# A minibinder against a CarD family transcriptional regulator from Eubacteriales

Target sequence: MFQVGDYIIYGYNNVCRVEEIGKFDIQGTPQDKEYYYLVPVYAPGSKVFTPVDNNKVMMRPILTKEEAWTLIDELKMIEPLDIPDFRKKEEVYKEALRSCDSRQWVRVIKTVYLIREERQAEGKKATASDEKYFNIAKEELHKELAIVLDIAKDEVEDVILARI

Starting binder: MSRSERRRERLLERLERRYPALVRQGRRLARQFGLSDRPGPIEVYVFGPEDGPTFIIRPRPSRRYSPEEELLYEKEDLLVEIPEEEEEQ

A model of the two together, with the target as the first chain:
Amino acid sequence: MFQVGDYIIYGYNNVCRVEEIGKFDIQGTPQDKEYYYLVPVYAPGSKVFTPVDNNKVMMRPILTKEEAWTLIDELKMIEPLDIPDFRKKEEVYKEALRSCDSRQWVRVIKTVYLIREERQAEGKKATASDEKYFNIAKEELHKELAIVLDIAKDEVEDVILARI
Amino acid sequence: MSRSERRRERLLERLERRYPALVRQGRRLARQFGLSDRPGPIEVYVFGPEDGPTFIIRPRPSRRYSPEEELLYEKEDLLVEIPEEEEEQ
Repeated sequence: MFQVGDYIIYGYNNVCRVEEIGKFDIQGTPQDKEYYYLVPVYAPGSKVFTPVDNNKVMMRPILTKEEAWTLIDELKMIEPLDIPDFRKKEEVYKEALRSCDSRQWVRVIKTVYLIREERQAEGKKATASDEKYFNIAKEELHKELAIVLDIAKDEVEDVILARI
Repeated sequence: MSRSERRRERLLERLERRYPALVRQGRRLARQFGLSDRPGPIEVYVFGPEDGPTFIIRPRPSRRYSPEEELLYEKEDLLVEIPEEEEEQ
């Protein structure tokens, strides 16, 4: 499905480039199984080797430029996560991040903004857990948009604000 | 030693006992794909089905795993760590 040179989202490793596709000498597996060799764009010291038919970890291409602008135009309409039970909040964050769906990542971000406002009214800060998942979602979103839009990662927020 | 480090050690022991060939291959891949140019230890994570595992090979992070890495390890399929290289002569 993917080709060498493609950018993809692979699980939690965010944007990876497909560097090679082929069979590797991997003991304990059938010798004819094909693998993607992926390198995370923002962590190039990391190497990922995953079967091309892997269905345990979500894989998708990065958004098209048109899809990225559509997501940005729709940011205000995306609702926070539905968290019916405080004790399940962390699992809801994890599921949103595992989905590889950039809209779910936005929902994490908006959920934590809402929590920050609520706790600020009480003279408190968001919890370390909330901030952990916010940072993951924000980093994942900004990394993808930076690659799609061909801009520096630290320019993404300004580009978003100028557009909306 | 943290609780996450102890869980990882138990997983590694289980992996080496059950899948010694897979552990050896993870180490071989780490050497093959250029990690010899990096000072310090490397980590190899192996997860997914035994007949088609995924390998993640990277330099060991400084002292703690990133939040992304922690999410990955909570899937807990397989994990292999390459020991620190000994410089003996």

Every structure and change in binding described here is a computer prediction, not a measurement.

## The second strand and its neighbours

The first mutant, Arg38Tyr/Arg58Asn, is predicted to leave binding about the same. The binder's loop residue Arg38 only grazes target Gly45, and tyrosine makes no lasting contact. On the second strand, Asn58 hydrogen-bonds to target Ser46, where arginine packed. Binder Gln25 gains contact with target Gln27, but binder Glu74 loses its salt bridges, so gains and losses may cancel. The starting design remains the incumbent.

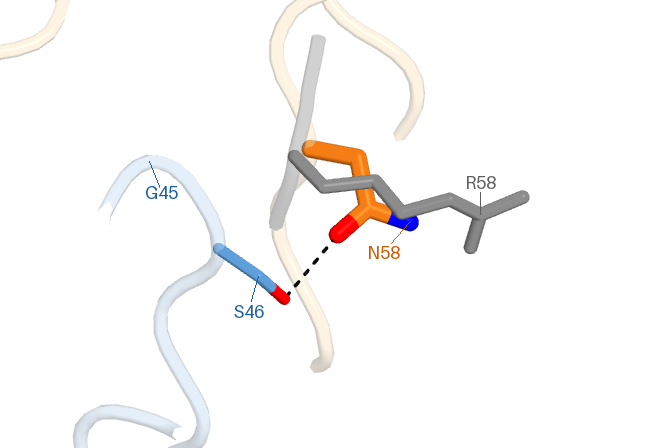
Arg58Asn beside target Gly45 and Ser46, with the old side chain gray, the new one orange and target residues blue. Only one of the repeated predictions is pictured each time, with dashes for its possible hydrogen bonds; the text goes by what most predictions agree on, which may be fewer bonds.

Thr54Glu/Ile57Arg is predicted to impair binding severely, and the mutant has no reliable placement on the target. In the incumbent, Thr54 hydrogen-bonds to and packs against target Thr50, while Ile57 pairs its backbone with target Lys47 and rests on target Phe49. Long, charged side chains probably suit this close strand pairing poorly, though either substitution could be responsible.

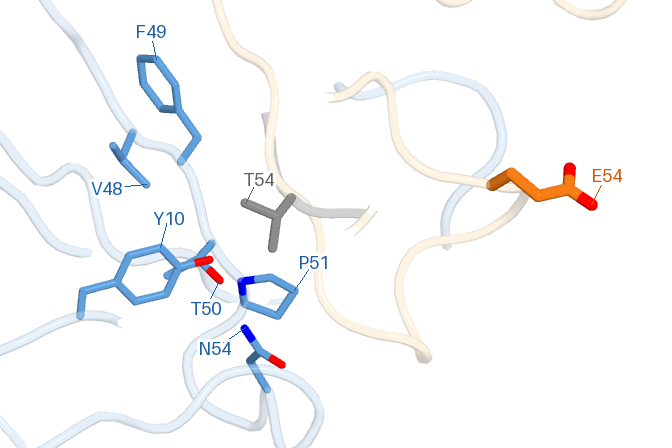
Thr54Glu laid onto the incumbent's pose, near target Val48, Phe49, Thr50 and Asn54.

Ile56Thr/Glu68Met is predicted to be harmless, but no better. Threonine gives up most of isoleucine's packing on target Val48. In the third helix, Met68 removes a negative charge near target Glu140 and packs against that residue and Leu97. The two changes may offset each other, and neither is kept.

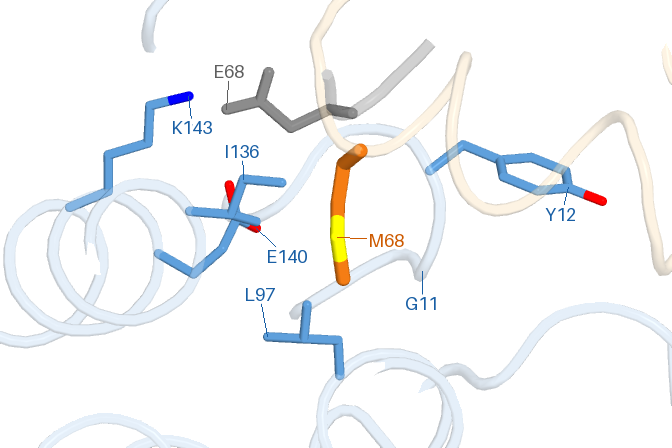
Glu68Met with target Tyr12, Leu97, Ile136 and Glu140.

With Leu35Ile/Ile56His, the modelled interface improves, and this mutant becomes the incumbent. The contacts offer little explanation. Loop residue 35 still only brushes the target, now at Lys47 as well as Gly45, and His56 lies against target Val48 as isoleucine did. Binder Glu76 does gain packing on target Val57.

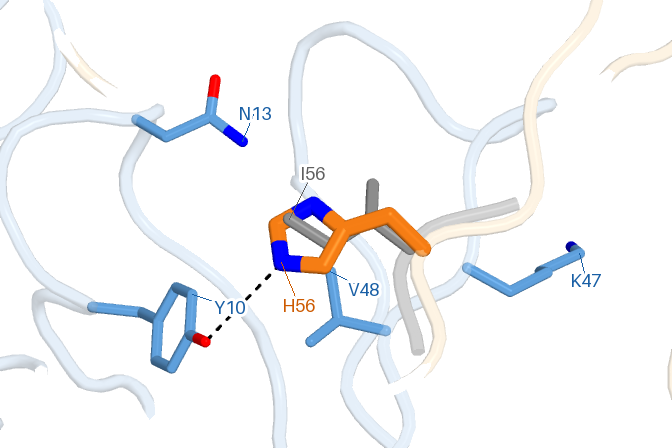
Ile56His near target Tyr10, Asn13, Lys47 and Val48.

## The second and third helices

Phe33Ile/Glu74Lys makes little predicted difference and is not kept. From the second helix, Phe33 lies against an aromatic cluster of target Phe24, Tyr37 and Phe49. The smaller isoleucine retains only Phe49 and adds target Lys47. Reversing the charge at binder position 74 removes salt bridges to target Lys94 and Arg98, which suggests that they contribute little in this pose.

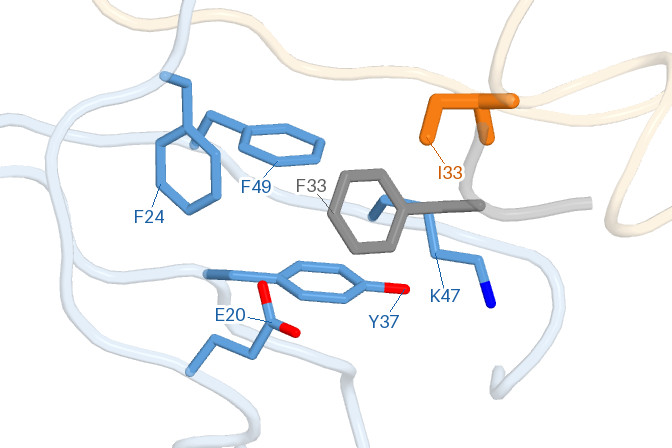
Phe33Ile among target Phe24, Tyr37, Lys47 and Phe49.

Phe33His alone is also predicted to be harmless, and the incumbent stands. The smaller, more polar ring still packs against target Tyr37 and Phe49 but loses Phe24. Partial coverage of the cluster seems sufficient in this background.

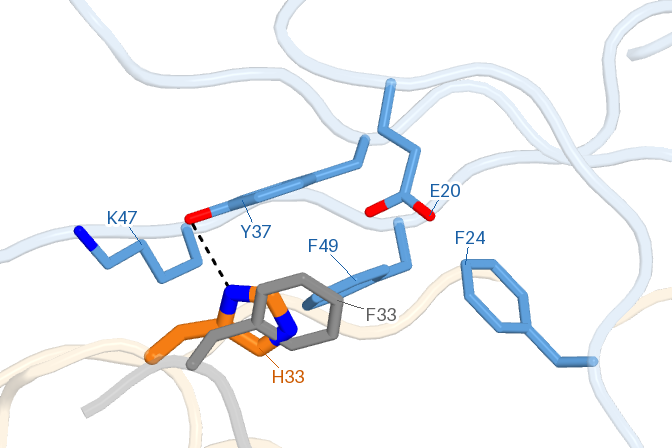
Phe33His beside target Phe24, Tyr37 and Phe49.

The modelled interface deteriorates with Ile57Trp/Leu71Asp. Trp57 preserves the backbone bond to target Lys47 and the packing on Lys47 and Phe49. Binder Leu71, however, sat among target Tyr12, Lys94, Leu97 and Tyr133, and aspartate exchanges all that for a salt bridge to Lys94 as the binder shifts. Lost hydrophobic packing is the likelier cause, although the bulky tryptophan is not cleared.

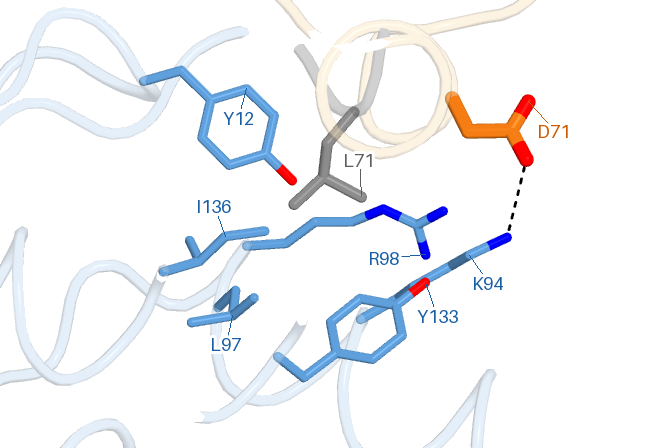
Leu71Asp among target Tyr12, Lys94, Leu97 and Tyr133.

## Around the loop between the strands

Leu29Trp/Gly52Val is predicted to be harmful. In the second helix, Trp29 keeps leucine's contact with target Phe49 and adds Ile26. Val52 packs on target Lys33 and Pro51, which glycine hardly reached. These added contacts do not explain the decline, but a branched residue may strain a loop that relies on glycine's flexibility.

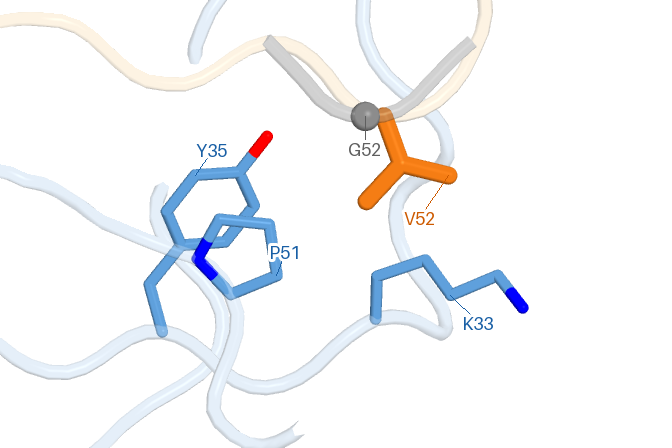
Gly52Val near target Lys33, Tyr35 and Pro51.

Asp51Gln/Pro53Val is predicted to impair binding greatly, leaving no dependable bound structure. Binder Asp51 only skims target Gln31 and Lys33, while the backbone of Pro53 hydrogen-bonds to target Tyr35. Aspartate and proline are both common in turns, so replacing them may disturb the loop that positions the second strand.

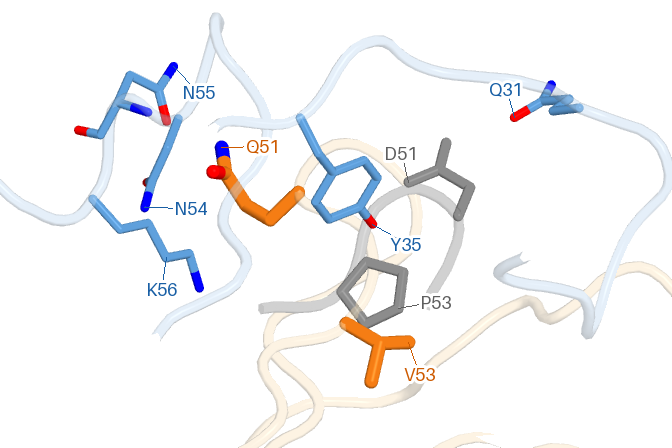
Asp51Gln/Pro53Val laid onto the incumbent's pose, near target Gln31, Tyr35 and Asn54.

## The second strand and the third helix

His56Val/Glu74Asp is predicted to improve binding and becomes the incumbent. Valine touches target Val48 only lightly, though it is generally well suited to a strand. The shorter Asp74 keeps the salt bridge to target Arg98 and loses the one to Lys94. Nearby, binder Tyr73 gains a hydrogen bond to target Tyr10 and packs on Val57. The benefit may be indirect and cannot be assigned to either substitution.

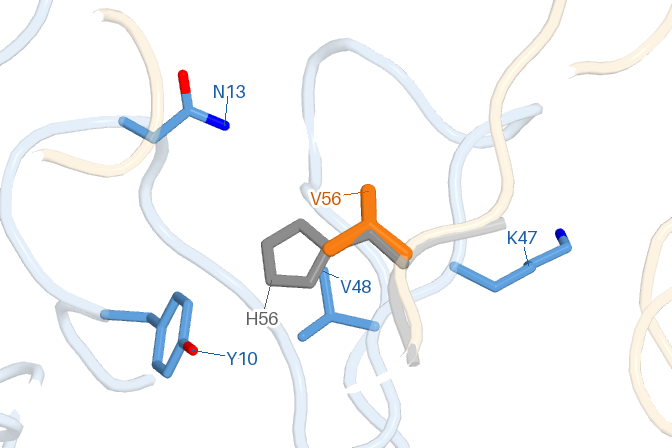
His56Val near target Tyr10, Asn13, Lys47 and Val48.

With Phe55Met/Glu70Phe, the modelled interface deteriorates. Met55 retains the backbone pairing with target Phe49 but loses the ring's packing on Ile26 and Phe49. Phe70 makes no stable contact, whereas the backbone of Glu70 hydrogen-bonded to target Tyr12. The binder shifts, and losses at either site could be the reason.

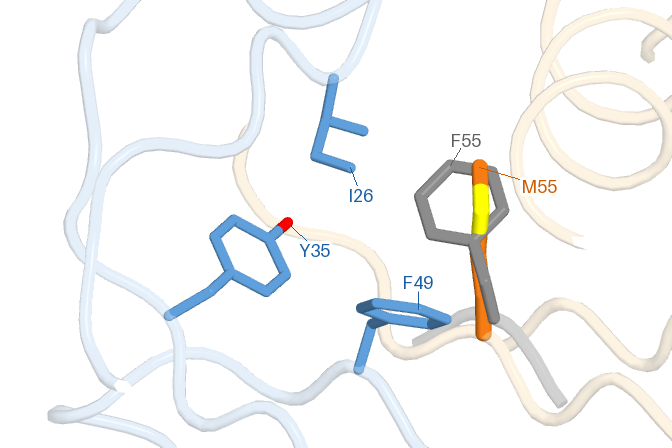
Phe55Met beside target Ile26, Tyr35 and Phe49.

Tyr65Arg is predicted to impair binding. The tyrosine, in the loop before the third helix, packs against target Lys132 and Ile136. Arginine finds no steady partner, perhaps because a positive charge is unwelcome beside Lys132. Binder Tyr73 and Asp74 also lose contacts, suggesting that the tyrosine helps seat the helix.

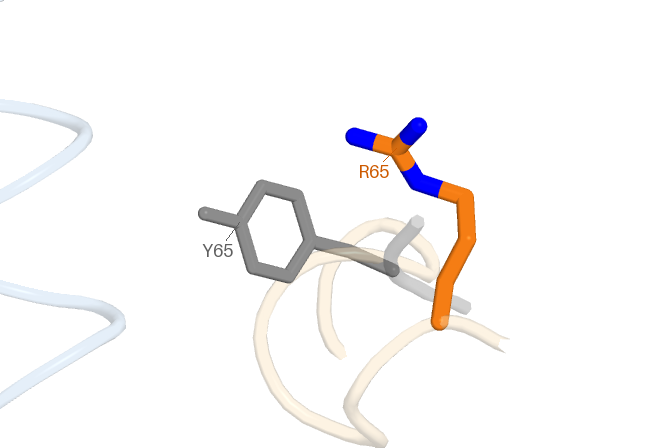
Tyr65Arg with the old binder laid onto the new pose, where no target residue is close enough to be drawn.

Lys75Gln is predicted to improve binding greatly and is carried forward. In the incumbent, Lys75 has no stable contact, whereas glutamine packs against target Tyr12 and Ile136. The binder settles into a different pose. Its Asp74 now lies against target Lys132 and Ile136, Phe33 reaches target Glu20, and Ile35 packs on target Lys47 and Phe49, while Tyr73 gives up its contacts. A neutral side chain plausibly fits better than lysine on this partly hydrophobic surface, which is bordered by basic residues.

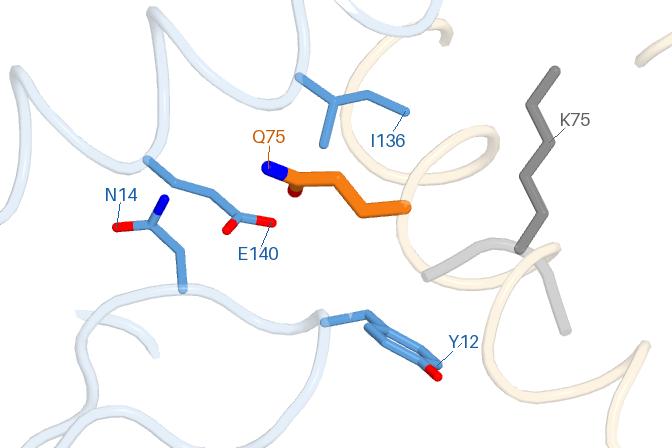
Lys75Gln with the old binder laid onto the new pose, near target Tyr12, Asn14, Ile136 and Glu140.

Leu72Glu/Asp74Gly is predicted to be very harmful. Leu72 scarcely meets target Ala43, and Glu72 packs on target Tyr12, but glycine loses the contacts of Asp74 with target Lys132 and Ile136. Glycine also tends to destabilize helices, which may contribute. The pose moves, costing contacts as far away as binder Phe33, Ile35 and Arg58.

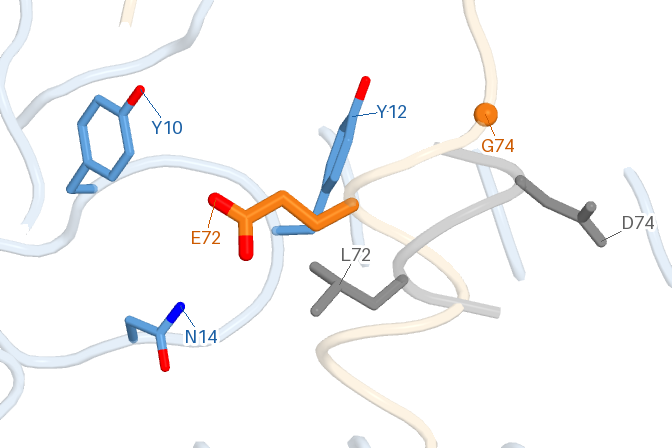
Leu72Glu/Asp74Gly with the old binder laid onto the new pose, near target Tyr10, Tyr12 and Asn14.

## The aromatic cluster

Phe33His, made in the present incumbent, is predicted to impair binding sharply. As before, histidine reaches only target Tyr37 and Phe49, but now it forfeits Glu20 as well as Phe24. The binder shifts, and its Leu71 loses packing on target Asn135 and Glu139. The pose adopted with Gln75 seems to depend on phenylalanine here in a way the earlier pose did not, so a tolerated substitution need not stay tolerated.

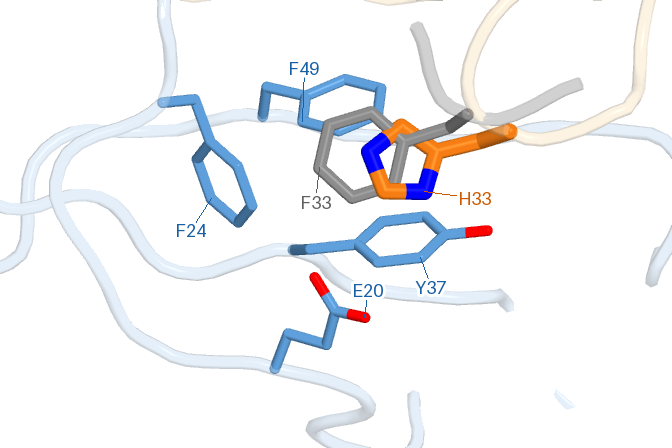
Phe33His among target Glu20, Phe24, Tyr37 and Phe49.

## The complex as a whole

The best design carries Leu35Ile/Ile56Val/Glu74Asp/Lys75Gln. Its interface is modelled with confidence, and it is predicted to bind far better than the starting design.

Final binder: MSRSERRRERLLERLERRYPALVRQGRRLARQFGISDRPGPIEVYVFGPEDGPTFVIRPRPSRRYSPEEELLYDQEDLLVEIPEEEEEQ

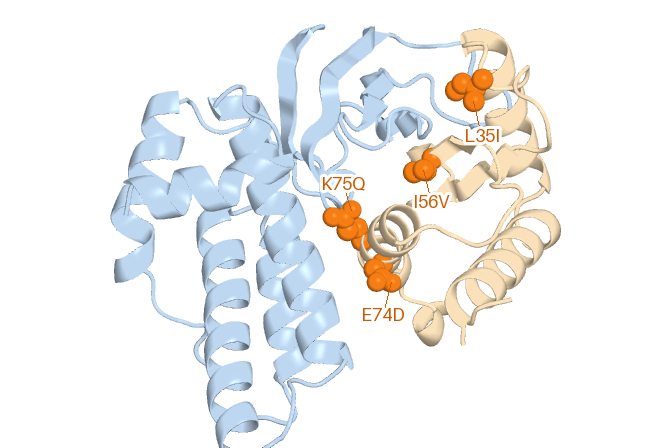
The whole final complex, with the target pale blue, the binder pale orange and side chains that differ from the start as orange spheres.

The predictions favor a binder strand paired with target Lys47 and Phe49 through the backbones of residues 57 and 55. They favor keeping polar Thr54 against target Thr50 and hydrophobic Phe55 and Ile57 against target Phe49. Binder position 56 accepts varied side chains. The second helix should cover the target's aromatic cluster, with Leu29 on Ile26 and Phe49, and Phe33 spanning Glu20, Phe24, Tyr37 and Phe49.

On the third helix, the predictions favor neutral Gln75 against target Tyr12 and Ile136, the clearest single gain. Leu71 and Asp74 also pack on target Ile136, Leu78 and Leu79 flank target Tyr12, and Glu81 forms a salt bridge with target Lys94.

The predictions argue against lysine at binder position 75, histidine at 33 in the final pose and arginine at 65 in the earlier one. With less certainty, because these substitutions come in pairs, they also disfavor charges at 54, 57 and 71, loss of the ring at 55, glycine at 74 and changes to the Asp51–Gly52–Pro53 loop.